# Mutating a minibinder against the molybdenum cofactor biosynthesis protein MoaE

The target was MoaE from a Vulcanimicrobiota bacterium.

Target sequence: MNSVLELVDIVYEPIDPGRLEATRRPCDGAAVTFFGRVRGYADDARSIAALSYESYEPMARAELGAIAREARERYGDVNVAIVHRVGDVLPGEISVGIVVSAAHRAAAFDACRYAIEEVKRRAPIWKKERYADGASAWKENSAP

Starting binder: MSEWQRILRENLEEIRKSPKIQELVMRIREKRRALGIVGGDLSEEDRKELEEMVKEFKEARKKQ

This is the structural model for those sequences.
Amino acid sequence: MNSVLELVDIVYEPIDPGRLEATRRPCDGAAVTFFGRVRGYADDARSIAALSYESYEPMARAELGAIAREARERYGDVNVAIVHRVGDVLPGEISVGIVVSAAHRAAAFDACRYAIEEVKRRAPIWKKERYADGASAWKENSAP
Amino acid sequence: MSEWQRILRENLEEIRKSPKIQELVMRIREKRRALGIVGGDLSEEDRKELEEMVKEFKEARKKQ
């Protein structure tokens, strides 16, 4: 029952949760979803106008694929979908979506946590916060 | 941010415009993956090769 093993993509359009959910297999009794969304305020309370994501997309796709395969190797028969948006992403919009489906919930949770942490650590995807006052700053991924 | 990530970000435009640099970047990534290296700094050899190729690309573009 291993017909669909992964969906990985880098997109400029808004992320469609349905696209991620459609990867679930008939044998999967559990799914875990993670959405990273752009916050309205930075840690220092400045109002965020947008996050601008840049990426070297061919390598980003390769890293997402590797992460999905590693999750399957570590946590068994899981199906992993990872989509990251690049370009300008507004407050409230999804910047990264992950759906992991599996027969049972433990593997789904563990694989999803693995996937998002590795995306943040490895993918060549960089964000610049743009603030309402016109300033901007490149930001590293925050702690888990 | 690892040195690898910083170099990629700083040279993104050159990478996008040069198939030779693109091939080098992907070769370095695959070599590191084969060795089990996920993060961290580039080897001296890889750093030098990448920096030289980017420099040559920038210099060639200035002469146009």

Every structure and outcome here was computed, and none was measured.

## Trial 1

Mutating the binder's glutamine 5 to alanine and leucine 12 to isoleucine was predicted to weaken binding greatly. Both sat on the first helix. Gln5 had hydrogen-bonded to the target's Trp126 and the backbone of Arg122 and Ala123, whereas alanine, with no polar side chain, only grazed Trp126. Leu12 had rested against the target's Ser55, Tyr56 and Trp126, but isoleucine kept only Tyr56. Either loss could have been responsible.

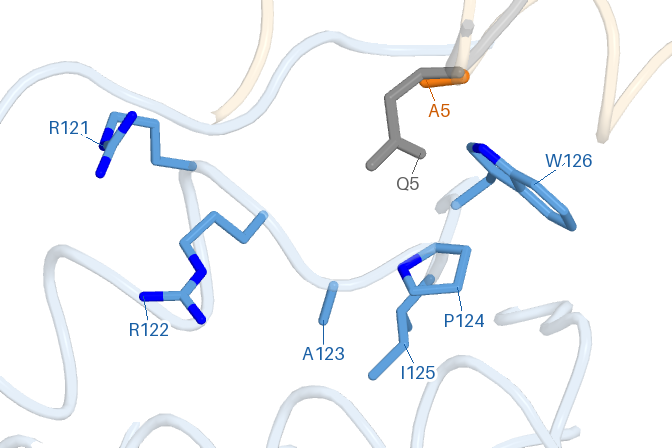
Glutamine 5 to alanine near the target's Arg122, Ala123 and Trp126, with the old side chain gray, the new one orange and target residues blue. These views use one predicted model apiece and draw its polar contacts as dashes; the text goes by what most predictions agree on, which may be fewer bonds.

## Trial 2

With leucine 12 changed to methionine and valine 25 to leucine, the binder scored far below the starting design. The original residues had met the target's Tyr56 from different helices. The variant could not be placed reliably, so its contacts were unknown. Longer side chains may have crowded the tyrosine, but neither was tested alone.

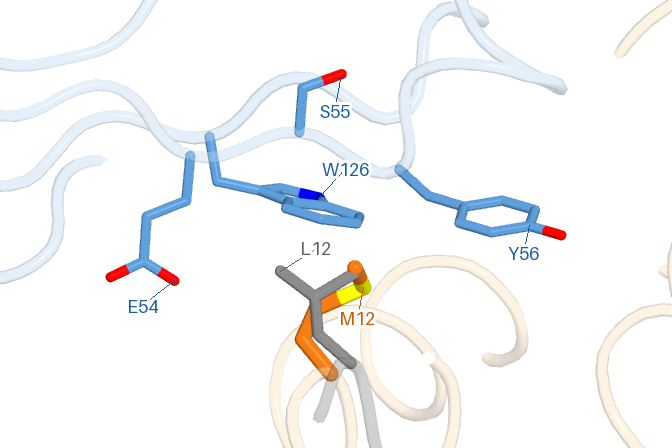
Leucine 12 to methionine, with the target's Ser55, Tyr56 and Trp126.

## Trial 3

Valine 38 to isoleucine was predicted to be harmless, though no improvement. This binder loop residue lay against the target's Arg121 and Arg122, whose long aliphatic stems can support a hydrophobic neighbor. Isoleucine preserved that packing and added a backbone hydrogen bond to Arg121, but valine stayed.

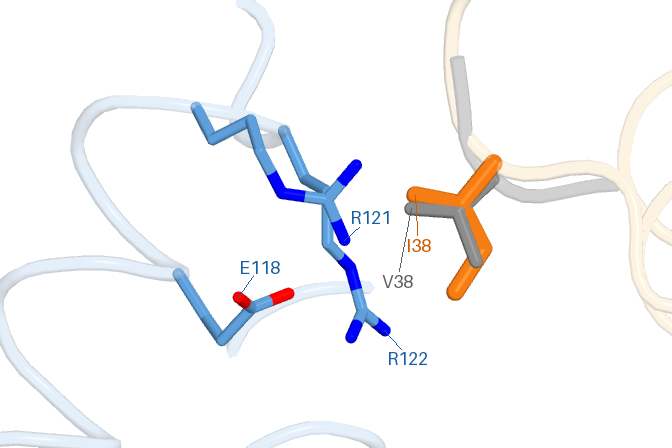
Valine 38 to isoleucine beside the target's Arg121 and Arg122.

## Trial 4

Changing arginine 9 to methionine, on the first helix, left the predicted binding about the same. Both side chains lay across the target's Trp126 and Trp138, suggesting that these rings did not need a positive charge. The binder's Arg16 also gained a salt bridge to the target's Glu54. The mutation was not kept.

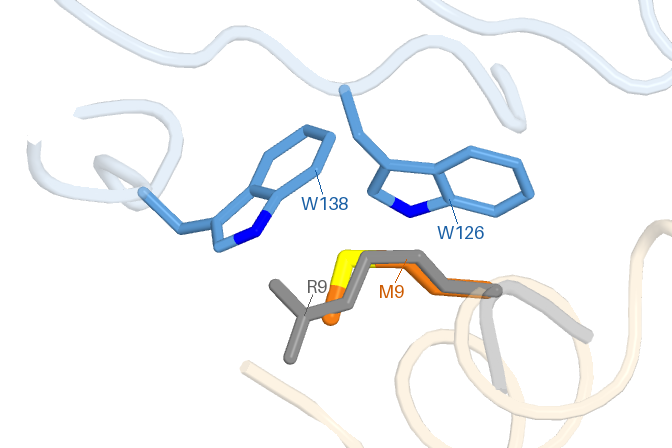
Arginine 9 to methionine, with the target's Trp126 and Trp138.

## Trial 5

Leucine 8 to tryptophan was expected to hurt badly. Leu8, on the first helix, had packed against the target's Met59 and Trp126, and the variant had no dependable binding position. The likeliest inference was that the bulky indole did not fit a space suited to leucine.

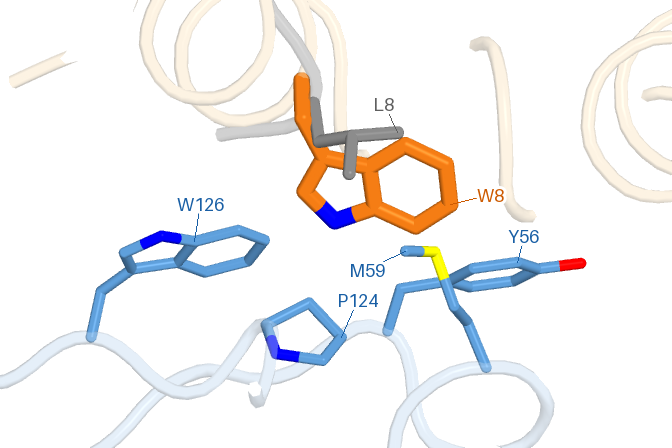
Leucine 8 to tryptophan, overlaid on the earlier design's pose, with the target's Tyr56, Met59, Pro124 and Trp126.

## Trial 6

Tryptophan 4 to leucine was predicted to strengthen binding, and the variant became the best design so far. Position 4 touched the target's Met59 before and after, but its neighbors shifted. The binder's Gln5 traded its hydrogen bond to the target's Ala123 backbone for one to Arg121's, and came to rest on Pro124. The binder's Leu8 moved from Met59 to Tyr56, and its Met1 stopped packing against Trp126. The smaller side chain may have let the first helix settle more comfortably.

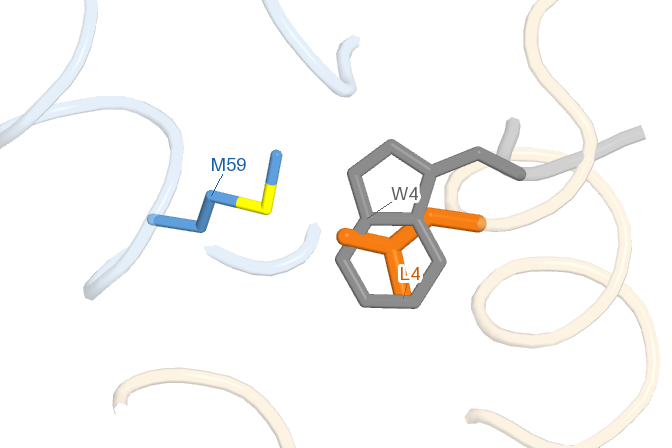
Tryptophan 4 to leucine next to the target's Met59.

## Trial 7

Arginine 9 to isoleucine, together with arginine 33 to threonine, scored below the best design so far. Ile9 retained both target tryptophans. On the second helix, Arg33 had formed a salt bridge with the target's Glu70, despite lying near the like charges of Arg69 and Arg122, while threonine made no lasting contact. That lost bridge was a plausible cause, although the pairing left isoleucine's share unknown.

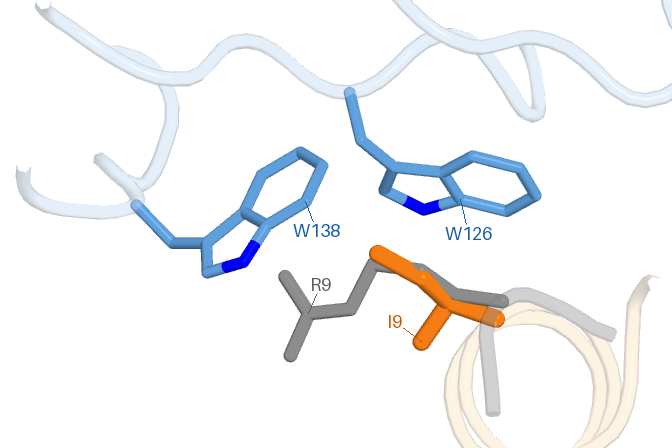
Arginine 9 to isoleucine, with the target's Trp126 and Trp138.

## Trial 8

Valine 38 to isoleucine, now in the binder carrying Leu4, was expected neither to help nor to hurt. Both residues leaned on the target's Arg121 and Arg122, and this time no backbone hydrogen bond appeared. The extra carbon seemed to add little, and valine again stayed.

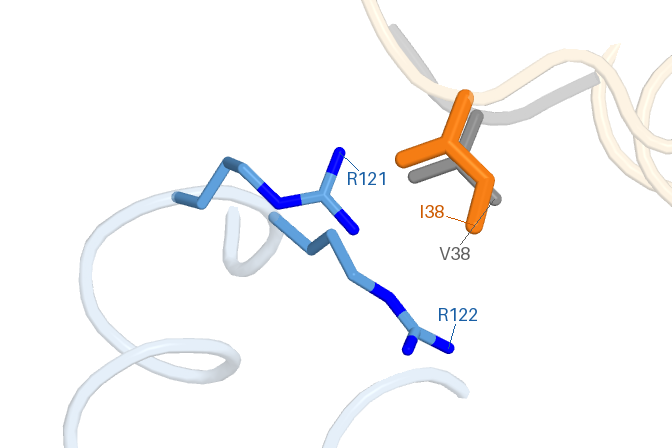
Valine 38 to isoleucine against the target's Arg121 and Arg122.

## Trial 9

Mutating glutamine 5 to glutamate and arginine 29 to phenylalanine was predicted to be very harmful. Glu5 packed against the target's Pro124 and Trp126 but lost the hydrogen bonds to Trp126 and the backbone of Arg121 and Arg122. Unlike an amide, a carboxylate cannot donate to backbone carbonyls.

On the second helix, Phe29 kept the target's Met59 but gave up arginine's contacts with Ala62 and salt bridge to Glu63. The binder's Arg33 also lost its bridge to Glu70. With polar contacts gone from both helices, neither mutation could be singled out.

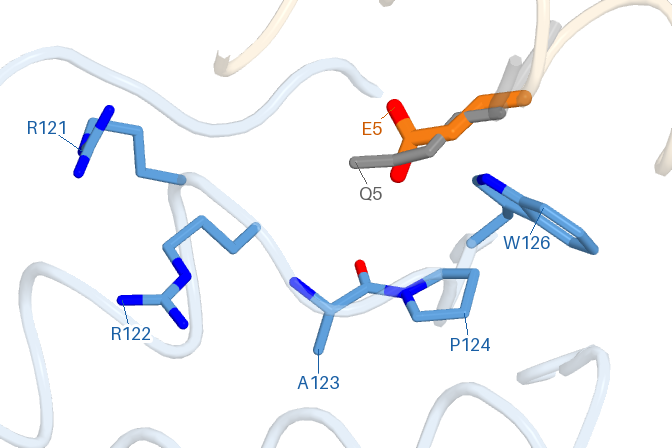
Glutamine 5 to glutamate, with the target's Arg121, Arg122, Pro124 and Trp126.

## Trial 10

Glutamine 22 to glycine scored above the best design so far and was carried forward. Gln22, on the second helix, had pressed against the target's Tyr56, which glycine hardly reached, while the binder's Met26 gained contact with the target's Pro58. Glycine usually destabilizes a helix, but removing the side chain here may have allowed a closer fit.

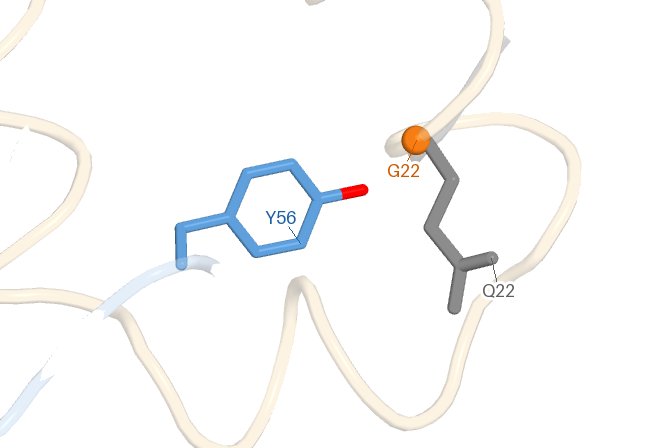
Glutamine 22 to glycine beside the target's Tyr56.

## Trial 11

Leucine 12 to glutamine combined with arginine 29 to valine was predicted to weaken binding. Gln12 hydrogen-bonded to the target's Glu54 and kept Trp126, but left Tyr56. Val29 held only the target's Met59, losing Ala62 and the salt bridge to Glu63. The binder's Arg33 took over Glu63 and reached Ala66. The new contacts apparently did not compensate for the lost ones, though the mutations' separate costs were unresolved.

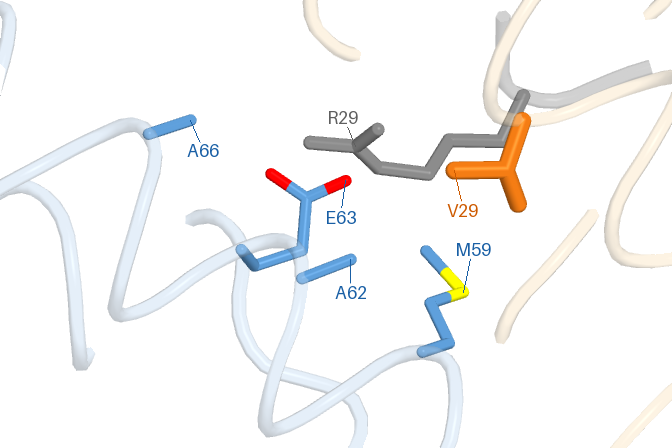
Arginine 29 to valine, with the target's Met59, Ala62, Glu63 and Ala66.

## Trial 12

Arginine 32 to glutamine and valine 38 to isoleucine were together predicted to be helpful, and both entered the best design so far. Position 32, on the second helix, had no persistent target contact with either side chain. Ile38 packed against the target's Arg122 and made a backbone hydrogen bond to Arg121. The binder's Leu8 returned from the target's Tyr56 to Met59, its Val25 gained Met59, its Arg16 gained Tyr56, and its Arg29 left Ala62.

Isoleucine alone had been neutral in earlier designs, so removing a positive charge may have contributed. Gln32 was never tested separately, however, and the gain belonged to the pair.

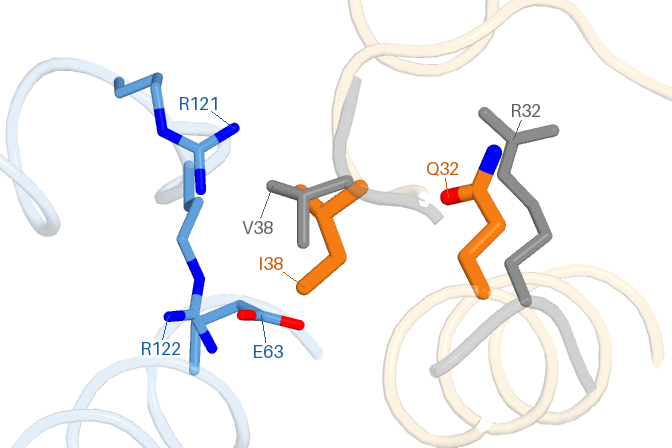
Valine 38 to isoleucine and arginine 32 to glutamine, with the target's Glu63, Arg121 and Arg122.

## Trial 13

Leucine 4 to phenylalanine, paired with valine 25 to isoleucine, was expected to hurt. Phe4 still met the target's Met59, and Ile25 still met Tyr56 and Met59. Elsewhere, the binder's Leu12 gained Ser55 and its Arg16 lost Tyr56. These small shifts did not explain the result, although extra bulk around Met59 would fit the earlier preference for leucine over tryptophan at position 4.

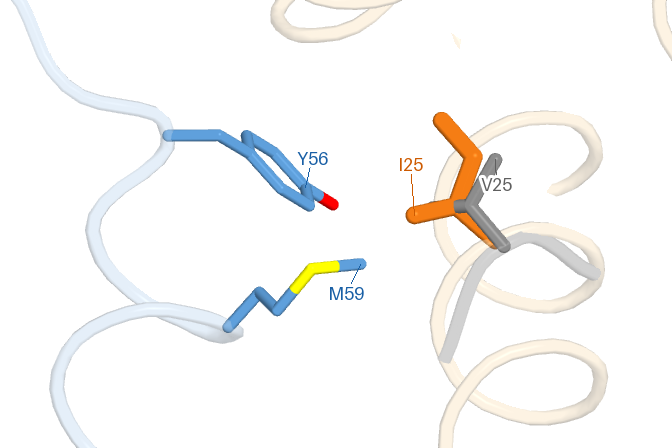
Valine 25 to isoleucine, with the target's Tyr56 and Met59.

## Trial 14

The single mutation of arginine 33 to serine scored below the best design so far. Arg33 had by now formed a salt bridge with the target's Glu63 and lain against Ala66, whereas serine held on to nothing. The binder's Leu8 and Val25 also slipped off the target's Met59. Arginine's reach and charge seemed to be worth any repulsion from the nearby target Arg122.

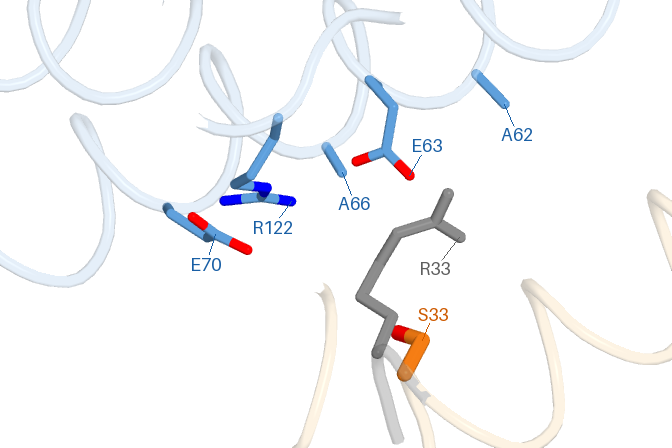
Arginine 33 to serine, with the target's Glu63, Ala66, Glu70 and Arg122.

## Trial 15

Arginine 33 to tryptophan was predicted to be harmful. The indole covered the target's Ala66 and hydrogen-bonded to Glu70, but could not replace the salt bridge to Glu63. The binder's Leu8 and Val25 again left Met59, and its Arg29 exchanged a hydrogen bond to the target's Arg122 backbone for one to Ala62's. Since small and large neutral residues both fell short, charge probably mattered here.

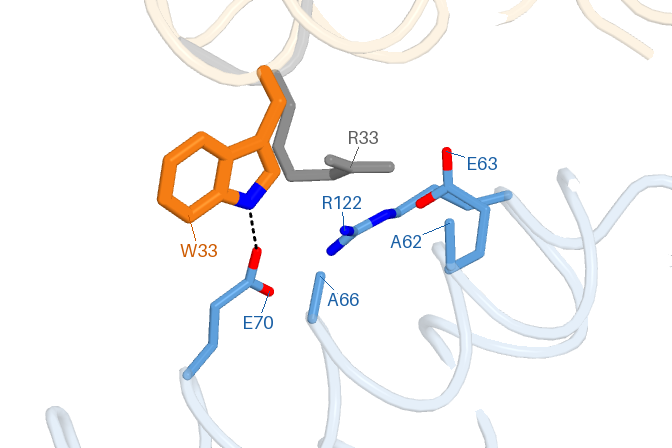
Arginine 33 to tryptophan, with the target's Glu63, Ala66, Glu70 and Arg122.

## Trial 16

Changing methionine 1 to tryptophan was predicted to weaken binding. At the binder's N terminus, methionine had only brushed the target's Trp126 and Glu140, while tryptophan packed against both and made a backbone hydrogen bond to Glu140. Farther away, the binder's Arg29 lost its hydrogen bond to Arg122 and its Arg33 left Ala66. The local contacts did not explain the decline, but those distant losses might have contributed.

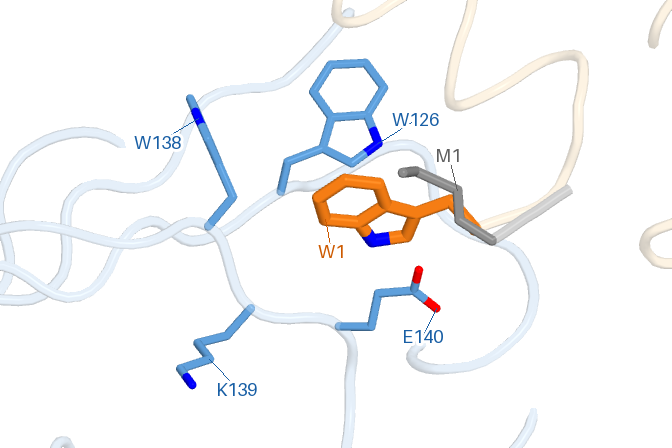
Methionine 1 to tryptophan, with the target's Trp126, Trp138 and Glu140.

## Trial 17

Arginine 9 to leucine scored about level with the best design so far and was not kept. Leucine, like methionine before it, maintained the packing on the target's Trp126 and Trp138. The binder's Gln5 lost hydrogen bonds to Arg121 and Trp126 but gained one to the Ala123 backbone, and both it and Met1 now packed against Trp126, with no evident net effect.

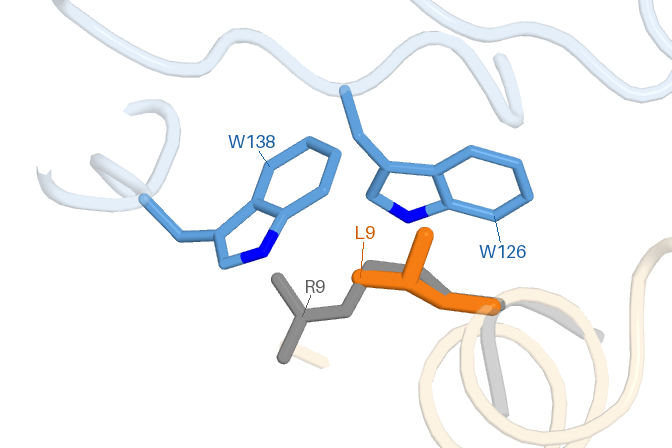
Arginine 9 to leucine, with the target's Trp126 and Trp138.

## The final design and what the target favored

The best design overall came from trial 12 and carried tryptophan 4 to leucine, glutamine 22 to glycine, arginine 32 to glutamine and valine 38 to isoleucine. It scored far above the starting binder, and its interface was predicted with confidence.

Final binder: MSELQRILRENLEEIRKSPKIGELVMRIREKQRALGIIGGDLSEEDRKELEEMVKEFKEARKKQ

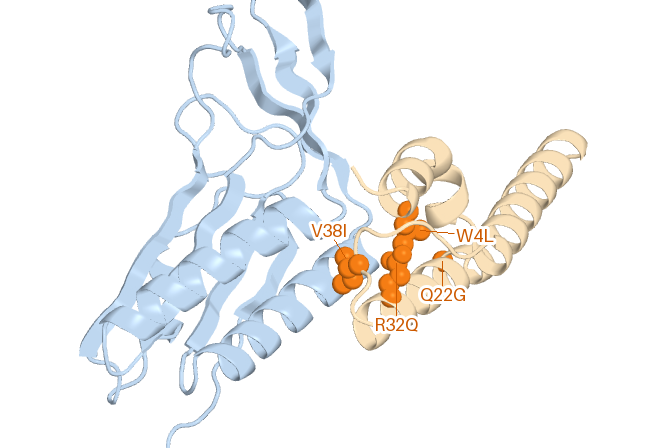
The whole final complex, with the target pale blue, the binder pale orange and side chains that differ from the start as orange spheres.

The predictions favored modestly sized hydrophobic side chains over the target's Tyr56, Met59 and Trp126, supplied by the binder's Leu4, Leu8, Leu12, Ile15, Val25 and Met26. Glycine did better than glutamine at binder position 22. Position 9 accepted arginine, methionine or leucine against the target's tryptophans, and position 38 accepted valine or isoleucine against Arg122.

The favored polar contacts came from the binder's Gln5, bonding to the target's Trp126 and the backbone around Arg122, and from its Arg29 and Arg33, pairing with Glu63. The evidence was firmest for Arg33, since positions 5 and 29, like 12 and 25, were only mutated in pairs. The predictions argued against removing these polar groups and against tryptophan at binder positions 1, 4, 8 and 33, even where it added contacts.